Target, 30S ribosomal protein S16 from Fokinia: MSLKIRLARTRGKPFRIVAADVRAPRDGKFKYNLGYYNPVLNCEPSDKFKIDLEKAEFLISQGAQVSKRVAKLMSLCTEKNIIKR

Starting antibody Fv: VH: EVQLVESGPALVKPTQTLTLTCSFSGFSLSTSGVDLSWIRQPPGKALEWLALIYYYEGKDYITYSSSLKTRLTISKDTSKSQVVLTMTNMDPVDTATYYCARTTRKEDSLRGAFDLWGRGTLVTVSS VL: QPVLTQPPSASGTPGQRVTISCSGSSSDFDLSIVSWYQQVPGTAPKLLIYGNSNRASGVPDRFSGSKSATSASLAISGLQSEDEADYYCAAIDVRNPDGTVFGGGTKLTVL

Predicted structure:
């Protein structure tokens, strides 16, 4: 089974960040919920999303693919360390 | 108090197997987000990452440099606080200072920064 | 494999500001996270900058890091004689976070 970390959408809700089988439909089953992404919130970039980075990195180390949008969010997580936490 | 120390032979003949030990103290490698890598540096040349060992949910995982994967093996001895690297079929081009180095994940940050380095051990491969 | 390119050397006089560049060969360098290391000859590398721009503990404020979509930069202001060293950038791609790639290094001379 090959996993892909990607955004998943439900009507009227923010995106979920999920790991799902690469063959699964966009709104189908997923194996792990890794976090959320709220693109429409007017807030600090670090408050728009949250990712379980440790699990995401582990899955990638084990062969999971990552969508470009999620990869971009992951790259922004280092900038959250500059912001007061 | 917190440190890494590399040990192993200073001289190895071509074709022999190199065994290096990294002794660590002041932290644990049985904690998620604390990882250990081997990195080498030929004299006067750049740093090259070799391998990573990390702990995740009760188990150790290992990643090797793709170019050296067939020659490298890592093991961990938790009782001795040691990580051992084995490199087969040594060649004069493998002459380098070998370092072990730690990465520590901070909350909401990615792995990849080496915040603690051993002093290194020079291994010369010569006939 | 991505390649990180640094100038082989840089120089400055005490008190000046020096920058050292690090450029990636991949169009996806935007997805890479950069760190910087100082290596005084005969010693192990020491972490200066992690996460593109965060100073490591104990590193003076005159060291700073920045990153764009295509390159990263280490700046040293108020250059001092003790800053004479080799400087390496390193990067991980978030899509392959285990493998670290190092730049070729920059020898900084303080004149």
């Amino acid at each position: 089974m090959s996993l892909k970390i990607r955004l998943a959408r439900t009507r009227g809700k923010p995106f979920r960040i999920v790991a799902a089988d690469v063959r699964a439909p966009r709104d189908g089953k997923f194996k792990y919920n890794l976090g959320y992404y709220n693109p429409v919130l007017n807030c600090e970039p670090s408050d728009k999303f949250k990712i379980d980075l440790e699990k995401a990195e582990f899955l990638i180390s084990q062969g999971a693919q990552v969508s470009k949008r999620v990869a971009k969010l992951m790259s922004l997580c280092t900038e959250k360390n500059i912001i007061k936490r | 108090e917190v440190q890494l120390v590399e040990s192993g032979p200073a001289l190895v003949k071509p074709t022999q197997t190199l065994t290096l030990t990294c002794s660590f103290s002041g932290f644990s490698l049985s904690t998620s987000g604390v990882d250990l890598s081997w990195i080498r540096q030929p004299p006067g040349k750049a740093l090259e990452w070799l391998a990573l060992i990390y702990y995740y949910e009760g188990k150790d995982y290992i990643t090797y440099s793709s170019s050296l994967k067939t020659r490298l093996t890592i093991s961990k001895d938790t009782s001795k606080s040691q990580v051992v690297l084995t490199m087969t079929n040594m060649d004069p081009v493998d002459t380098a200072t070998y370092y072990c180095a730690r990465t520590t994940r901070k909350e909401d940050s990615l792995r990849g920064a080496f915040d603690l380095w051993g002093r290194g051990t020079l291994v010369t491969v010569s006939s | 494999q991505p390649v990180l390119t640094q100038p082989p050397s840089a120089s400055g006089t005490p008190g000046q500001r020096v920058t050292i560049s690090c450029s990636g060969s991949s169009s996806d360098f935007d997805l890479s996270i950069v760190s910087w290391y100082q290596q005084v000859p005969g010693t192990a590398p020491k972490l200066l900058i992690y996460g593109n721009s965060n100073r490591a503990s104990g590193v003076p404020d005159r060291f700073s890091g920045s990153k764009s979509a295509t390159s990263a930069s280490l700046a040293i202001s108020g250059l001092q004689s003790e800053d004479e060293a080799d400087y390496y950038c390193a990067a991980i791609d978030v899509r392959n976070p285990d493998g670290t790639v190092f730049g070729g290094g920059t020898k900084l001379t303080v004149l």

Binder residues carry H: for the heavy chain or L: for the light chain and are numbered sequentially along each; target residues have no prefix. The site lay mainly on two helical stretches. The heavy chain met the one bearing E54, E57 and F58, and also reached R85 at the target's tail. The light chain covered A71, K72, M74 and S75 on the other, with its CDR3 extending across to E57 and I60.

All structures were modeled, so every effect on binding described here is a prediction rather than a measurement. Each design was built from the best one so far, called the baseline, and compared with it.

The first design, combining H:Y54N, H:E107S and L:N96L, was predicted to bind about as tightly as the start, which remained the baseline. Serine gave up the salt bridge from H:E107 to R85, and asparagine lost the light touch of H:Y54 on F58, S61 and Q62. Position L:96 still only grazed I60. That salt bridge therefore seemed dispensable.

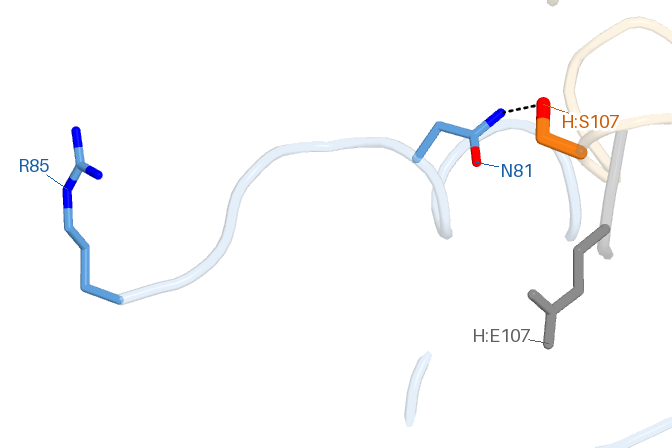
H:E107S near N81 and R85, with the old side chain gray, the new one orange and target residues blue. In every panel, a dashed line is a polar contact in that particular model; only those that persist from model to model count as bonds in the text.

With L:D30Y, L:G51S and L:P97N, predicted binding was far weaker, and no reliable pose emerged. L:D30 had formed a salt bridge with K72, L:G51 had brushed T78, and L:P97 had rested against E57 and I60. Losing the acid or the rigid, nonpolar proline could each have mattered.

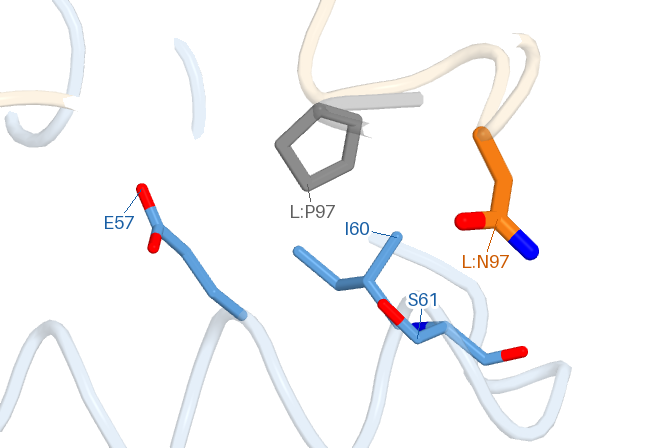
L:P97N, overlaid on the baseline pose beside E57, I60 and S61.

H:S32N, H:R111N and L:S53V gave a design predicted to bind far more weakly, again without a dependable placement. H:S32 had hydrogen-bonded to E54 and H:R111 had lain against E57, while L:S53 had no lasting contact. Removing a long, positive side chain near an acidic helix was a plausible cost.

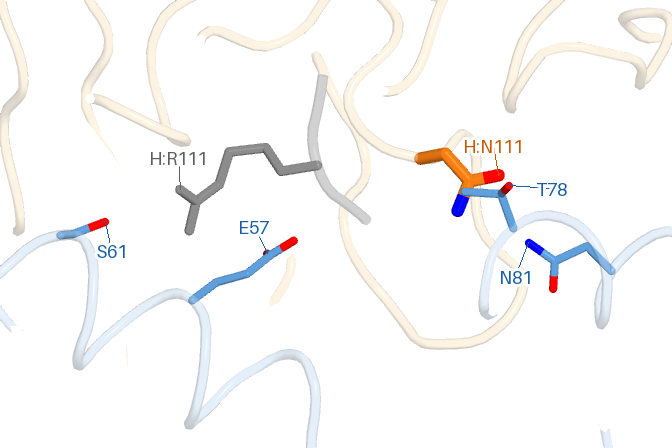
H:R111N, overlaid on the baseline pose near E57, S61 and T78.

The design carrying H:Y56V, L:V94F and L:P97D was predicted to bind much more weakly and could not be placed with confidence. Valine removed the ring that had covered E54 and F58. Phenylalanine may have crowded the spot L:V94 filled against A71, M74 and S75, and aspartate risked repulsion from E57.

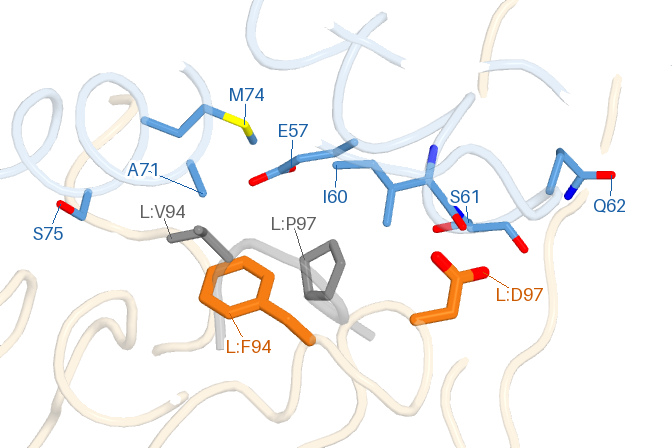
L:V94F and L:P97D, overlaid on the baseline pose near E57, I60, A71, M74 and S75.

Next came H:E107D, H:R111E and L:D30W, with far weaker predicted binding and an uncertain pose. These shortened the acid paired with R85, reversed the charge beside E57 and removed the partner of K72. The latter two changes probably worked against the site's charge pattern.

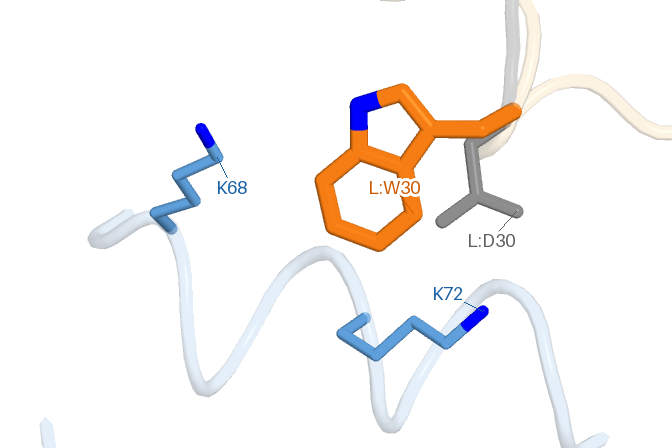
L:D30W, overlaid on the baseline pose beside K68 and K72.

Together, H:Y56W, H:Y61L and L:P97L were predicted to make binding much weaker. The tyrosines had both leaned on F58, and the proline on E57 and I60. With no trustworthy pose the cause stayed open, but hydrophobic character alone apparently could not substitute for the original shapes.

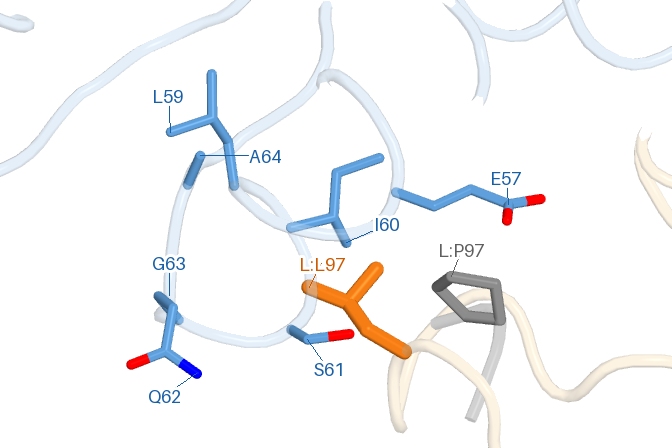
L:P97L, overlaid on the baseline pose near E57, I60 and S61.

H:D35R, H:K106L and H:E107S produced a design predicted to bind more tightly, and it became the baseline. H:R35 now grazed S61, position H:106 still lacked a stable contact, and H:S107 traded the R85 salt bridge for a light touch on I82. These contacts did not explain the gain, although removing acids near E54 and E57 may have helped.

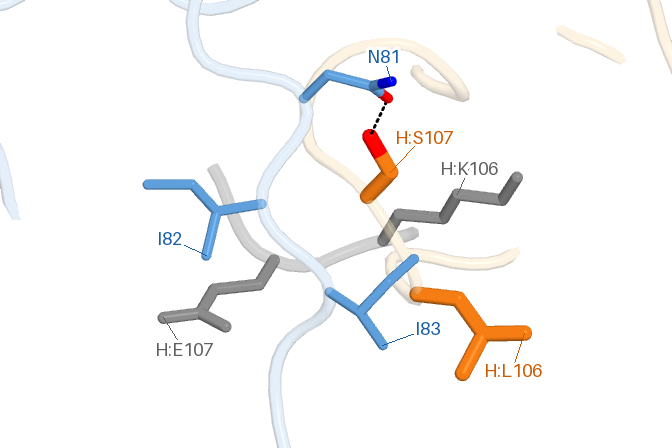
H:E107S and H:K106L near N81, I82 and I83, with the old binder overlaid on the new pose.

After H:L106R, H:S109D and L:R95S, the antibody was predicted to bind far more weakly, in a different pose. L:R95 had packed against V66 and A71, whereas serine merely brushed L41. Position H:109 lost its faint contact with T78, and H:106 still made none. The arginine's long stem may have helped hold the orientation.

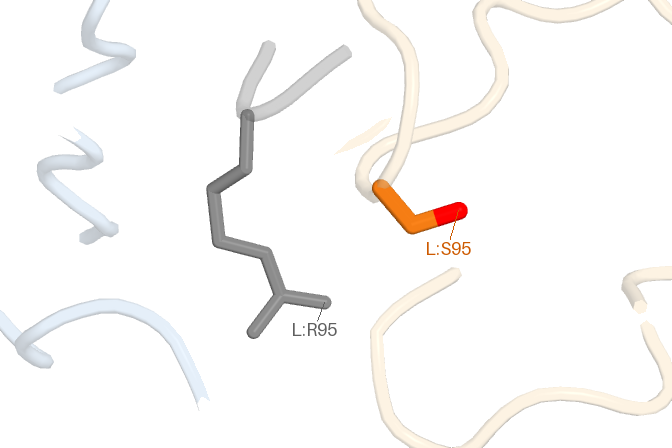
L:R95S, with the old binder overlaid on the new pose and no target residue close enough to draw.

A design with H:T31A, H:V34F and L:L31F was predicted to bind more tightly, and all three replacements entered the baseline. The phenylalanine at L:31 kept leucine's contacts with A71 and K72 and added K68, plausibly because a broad ring sits well against lysine stems. Neither heavy-chain position had steady target contact before or after. Elsewhere, salt bridges formed from H:R35 to E57 and H:R105 to E54, and H:Y54 hydrogen-bonded to Q62, while L:D28 lost its bridge to K68. No single replacement could be credited.

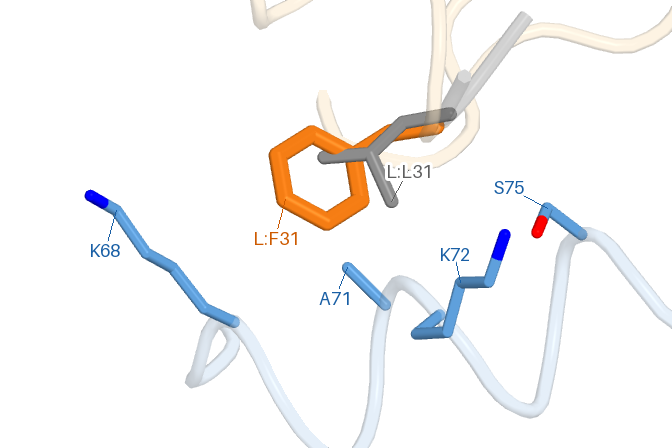
L:L31F beside K68, A71, K72 and S75.

For H:R35N, H:S107E and L:R95I, the prediction was much weaker binding with no settled pose. Asparagine could not preserve the salt bridge to E57, and isoleucine shortened the side chain lying on V66 and A71. H:S107 had by now nestled against L53 and E54, with a backbone hydrogen bond to K84, so glutamate there probably faced a like charge.

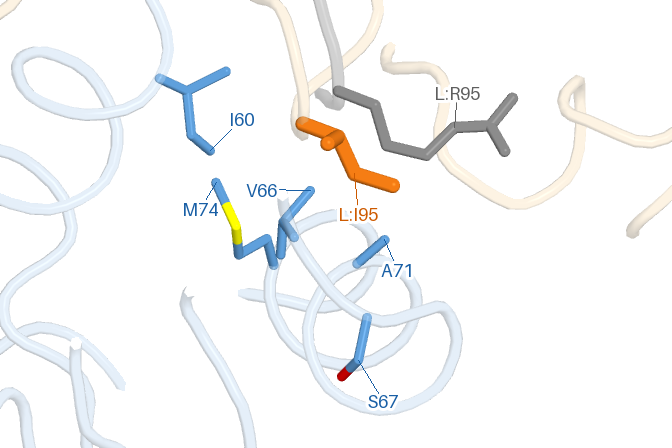
L:R95I, overlaid on the baseline pose near I60, V66 and A71.

The replacements H:R35I, H:E57K and L:I33S left the antibody predicted to bind far more weakly, with its position unresolved. H:R35 had paired with the target's E57, the binder's own H:E57 with R85, and L:I33 had covered S75. Losing salt bridges and placing lysine near R85 offered a likely explanation.

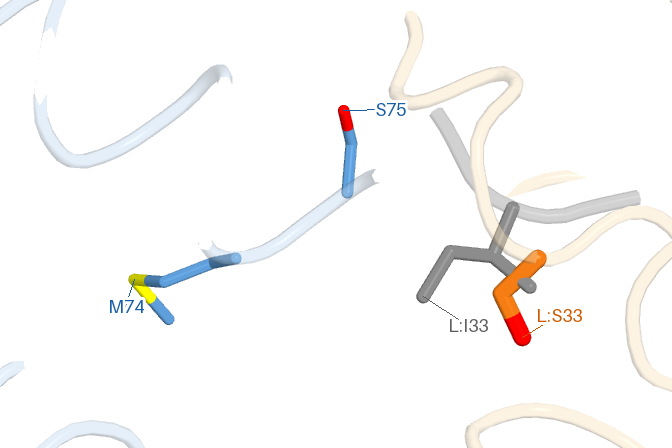
L:I33S, overlaid on the baseline pose beside M74 and S75.

With H:Y54A, H:Y61E and H:S107G, the design was predicted to bind more weakly. Both rings that had packed on F58 were gone, as were the hydrogen bonds from H:Y54 to S61 and Q62. Glycine only skimmed L53 and E54. A new hydrogen bond from H:E61 to S61 apparently did not compensate, and L:D98 ended up near the like-charged E57.

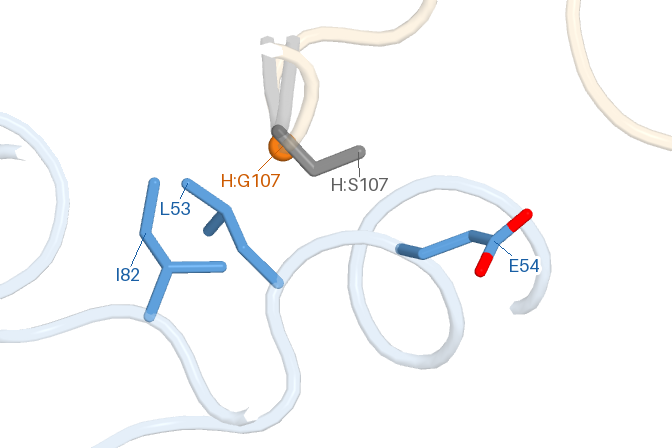
H:S107G near L53, E54 and I82.

L:D30R, L:I33V and L:D98L were predicted to weaken binding greatly. The aspartate's salt bridge to K72 gave way to an arginine close to K68, a probable repulsion. Valine packed on T78 instead of S75, and leucine touched S61 but could not hydrogen-bond to it as L:D98 had. H:L106 also lost the packing on L53 and E57 that it had in the baseline.

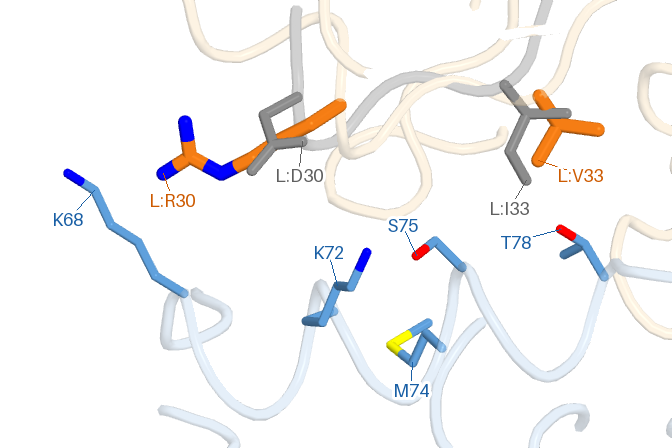
L:D30R and L:I33V near K68, K72, S75 and T78.

The combination of L:V94L, L:N96R and L:D98E was predicted to bind much more weakly. Leucine kept M74 and S75 but lost A71, glutamate scarcely reached S61, and position L:96 still just brushed I60. H:Y54 lost its hydrogen bonds, though others formed in the heavy-chain CDR3. Longer side chains may have disturbed a close fit even where the chemistry was conserved.

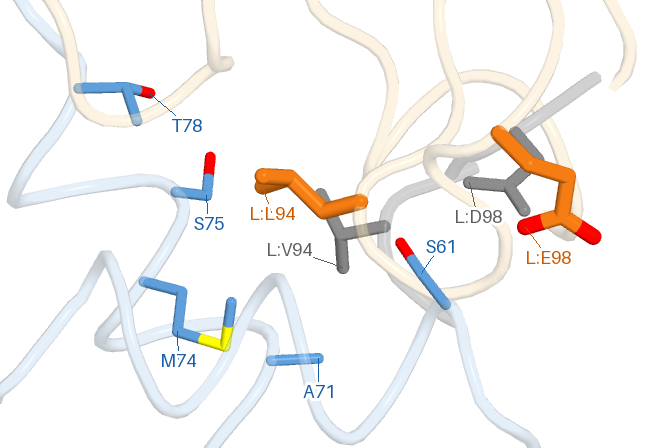
L:V94L and L:D98E near S61, A71, M74 and S75.

Making H:Y56F, L:F31R and L:D98Q yielded far weaker predicted binding. Phenylalanine still covered E54 and F58 but lacked the hydroxyl that had bonded to R85. Arginine lost contact with K68 and brought positive charge to a lysine-rich patch, while glutamine touched S61 without hydrogen-bonding. Much of the packing survived, suggesting that the polar details mattered.

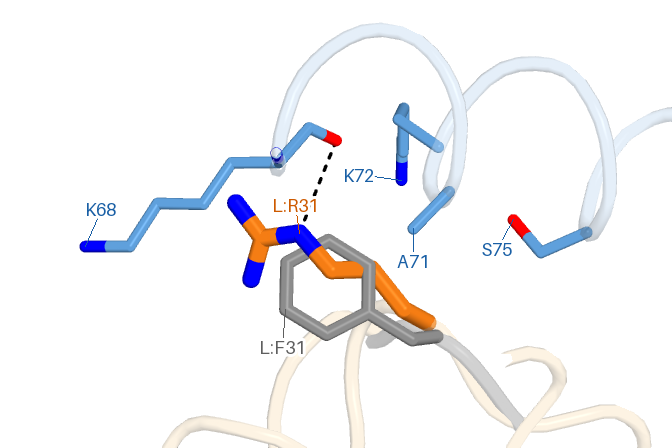
L:F31R beside K68, A71, K72 and S75.

A design bearing H:Y61Q, H:S107I and L:R95L was predicted to bind far more weakly. Glutamine retained F58 but not Q62, and leucine retained V66 but not A71. Isoleucine left serine's place against L53 and E54 and lost the backbone bond to K84, perhaps because it was too bulky. The baseline's salt bridge from H:R111 to E79 also disappeared.

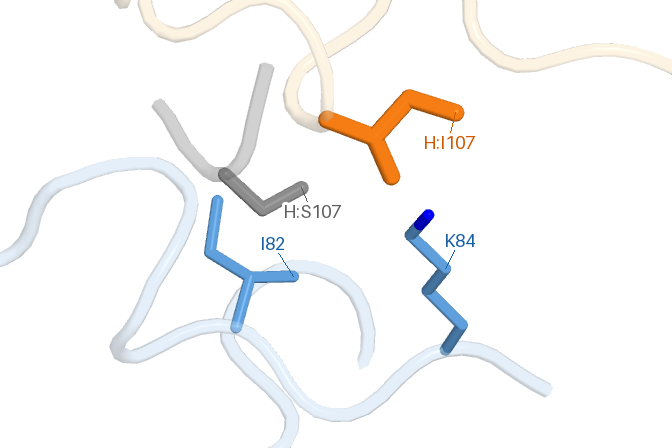
H:S107I near I82 and K84, with the old binder overlaid on the new pose.

When H:Y54K, H:L106D and L:F31L were introduced, predicted binding became much weaker. Lysine kept a hydrogen bond to S61 but lost F58 and Q62. Aspartate, seemingly a poor match for nonpolar L53 and acidic E57, gave up leucine's packing on both. L:L31 reached only A71, and H:R111 left E79 to pair with E57 in place of H:R35.

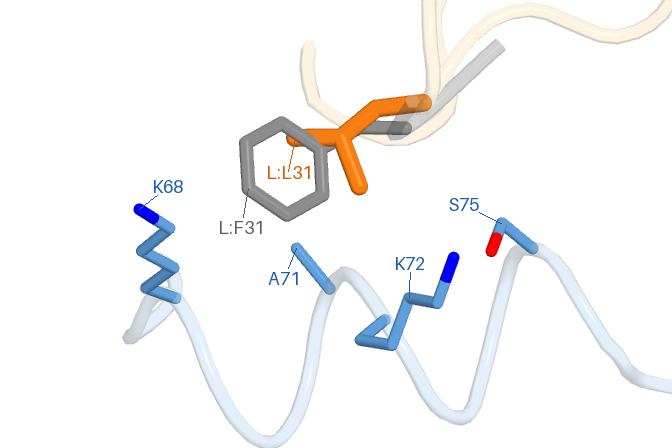
L:F31L beside K68, A71, K72 and S75.

H:Y61L, L:R95M and L:D98L resulted in a design predicted to bind more weakly. H:L61 held F58 but lost Q62, methionine exchanged V66 for K68 while keeping A71, and L:L98 lost the hydrogen bond to S61. The links from H:Y54 to Q62 and H:R111 to E79 also broke. Nonpolar packing apparently could not make up for these polar interactions.

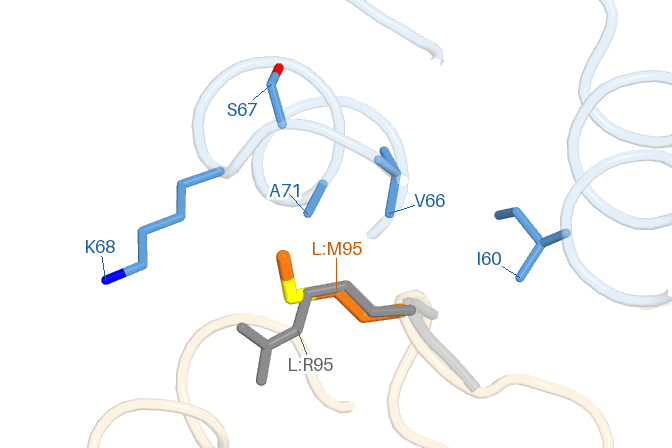
L:R95M near V66, K68 and A71.

The best design overall carried H:T31A, H:V34F, H:D35R, H:K106L, H:E107S and L:L31F. It had a confidently modeled interface and was predicted to bind far more tightly than the start.

Its sequence: VH: EVQLVESGPALVKPTQTLTLTCSFSGFSLSASGFRLSWIRQPPGKALEWLALIYYYEGKDYITYSSSLKTRLTISKDTSKSQVVLTMTNMDPVDTATYYCARTTRLSDSLRGAFDLWGRGTLVTVSS VL: QPVLTQPPSASGTPGQRVTISCSGSSSDFDFSIVSWYQQVPGTAPKLLIYGNSNRASGVPDRFSGSKSATSASLAISGLQSEDEADYYCAAIDVRNPDGTVFGGGTKLTVL

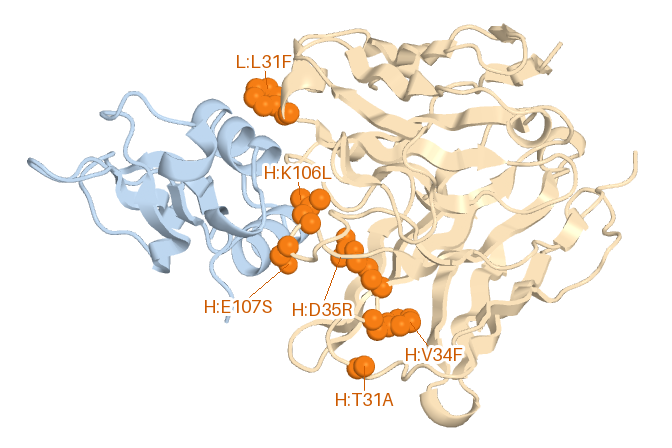
The final complex, with the target pale blue, the binder pale orange and side chains that differ from the start shown as orange spheres.

Because replacements always came in groups, the preferences at individual positions remained inferences. Overall, the predictions favored matching each charged patch: arginines at H:35, H:105 and H:111 for E57, E54 and E79, and acids at L:30 and H:57 for K72 and R85. They favored tyrosines at H:54, H:56 and H:61 around F58, with hydrogen bonds to S61, Q62 and R85, and a short aspartate at L:98 for S61. Near L53, leucine at H:106 and a small serine at H:107 suited the surface. The light chain did best with phenylalanine at L:31 across K68, A71 and K72, isoleucine at L:33 on S75, compact valine at L:94 by M74, arginine at L:95 over V66 and A71, and proline at L:97 against I60.

The predictions argued against acids facing E54 or E57, positive side chains beside K68 and K72, extra bulk in the light-chain CDR3, and replacements that preserved packing at the cost of a hydrogen bond.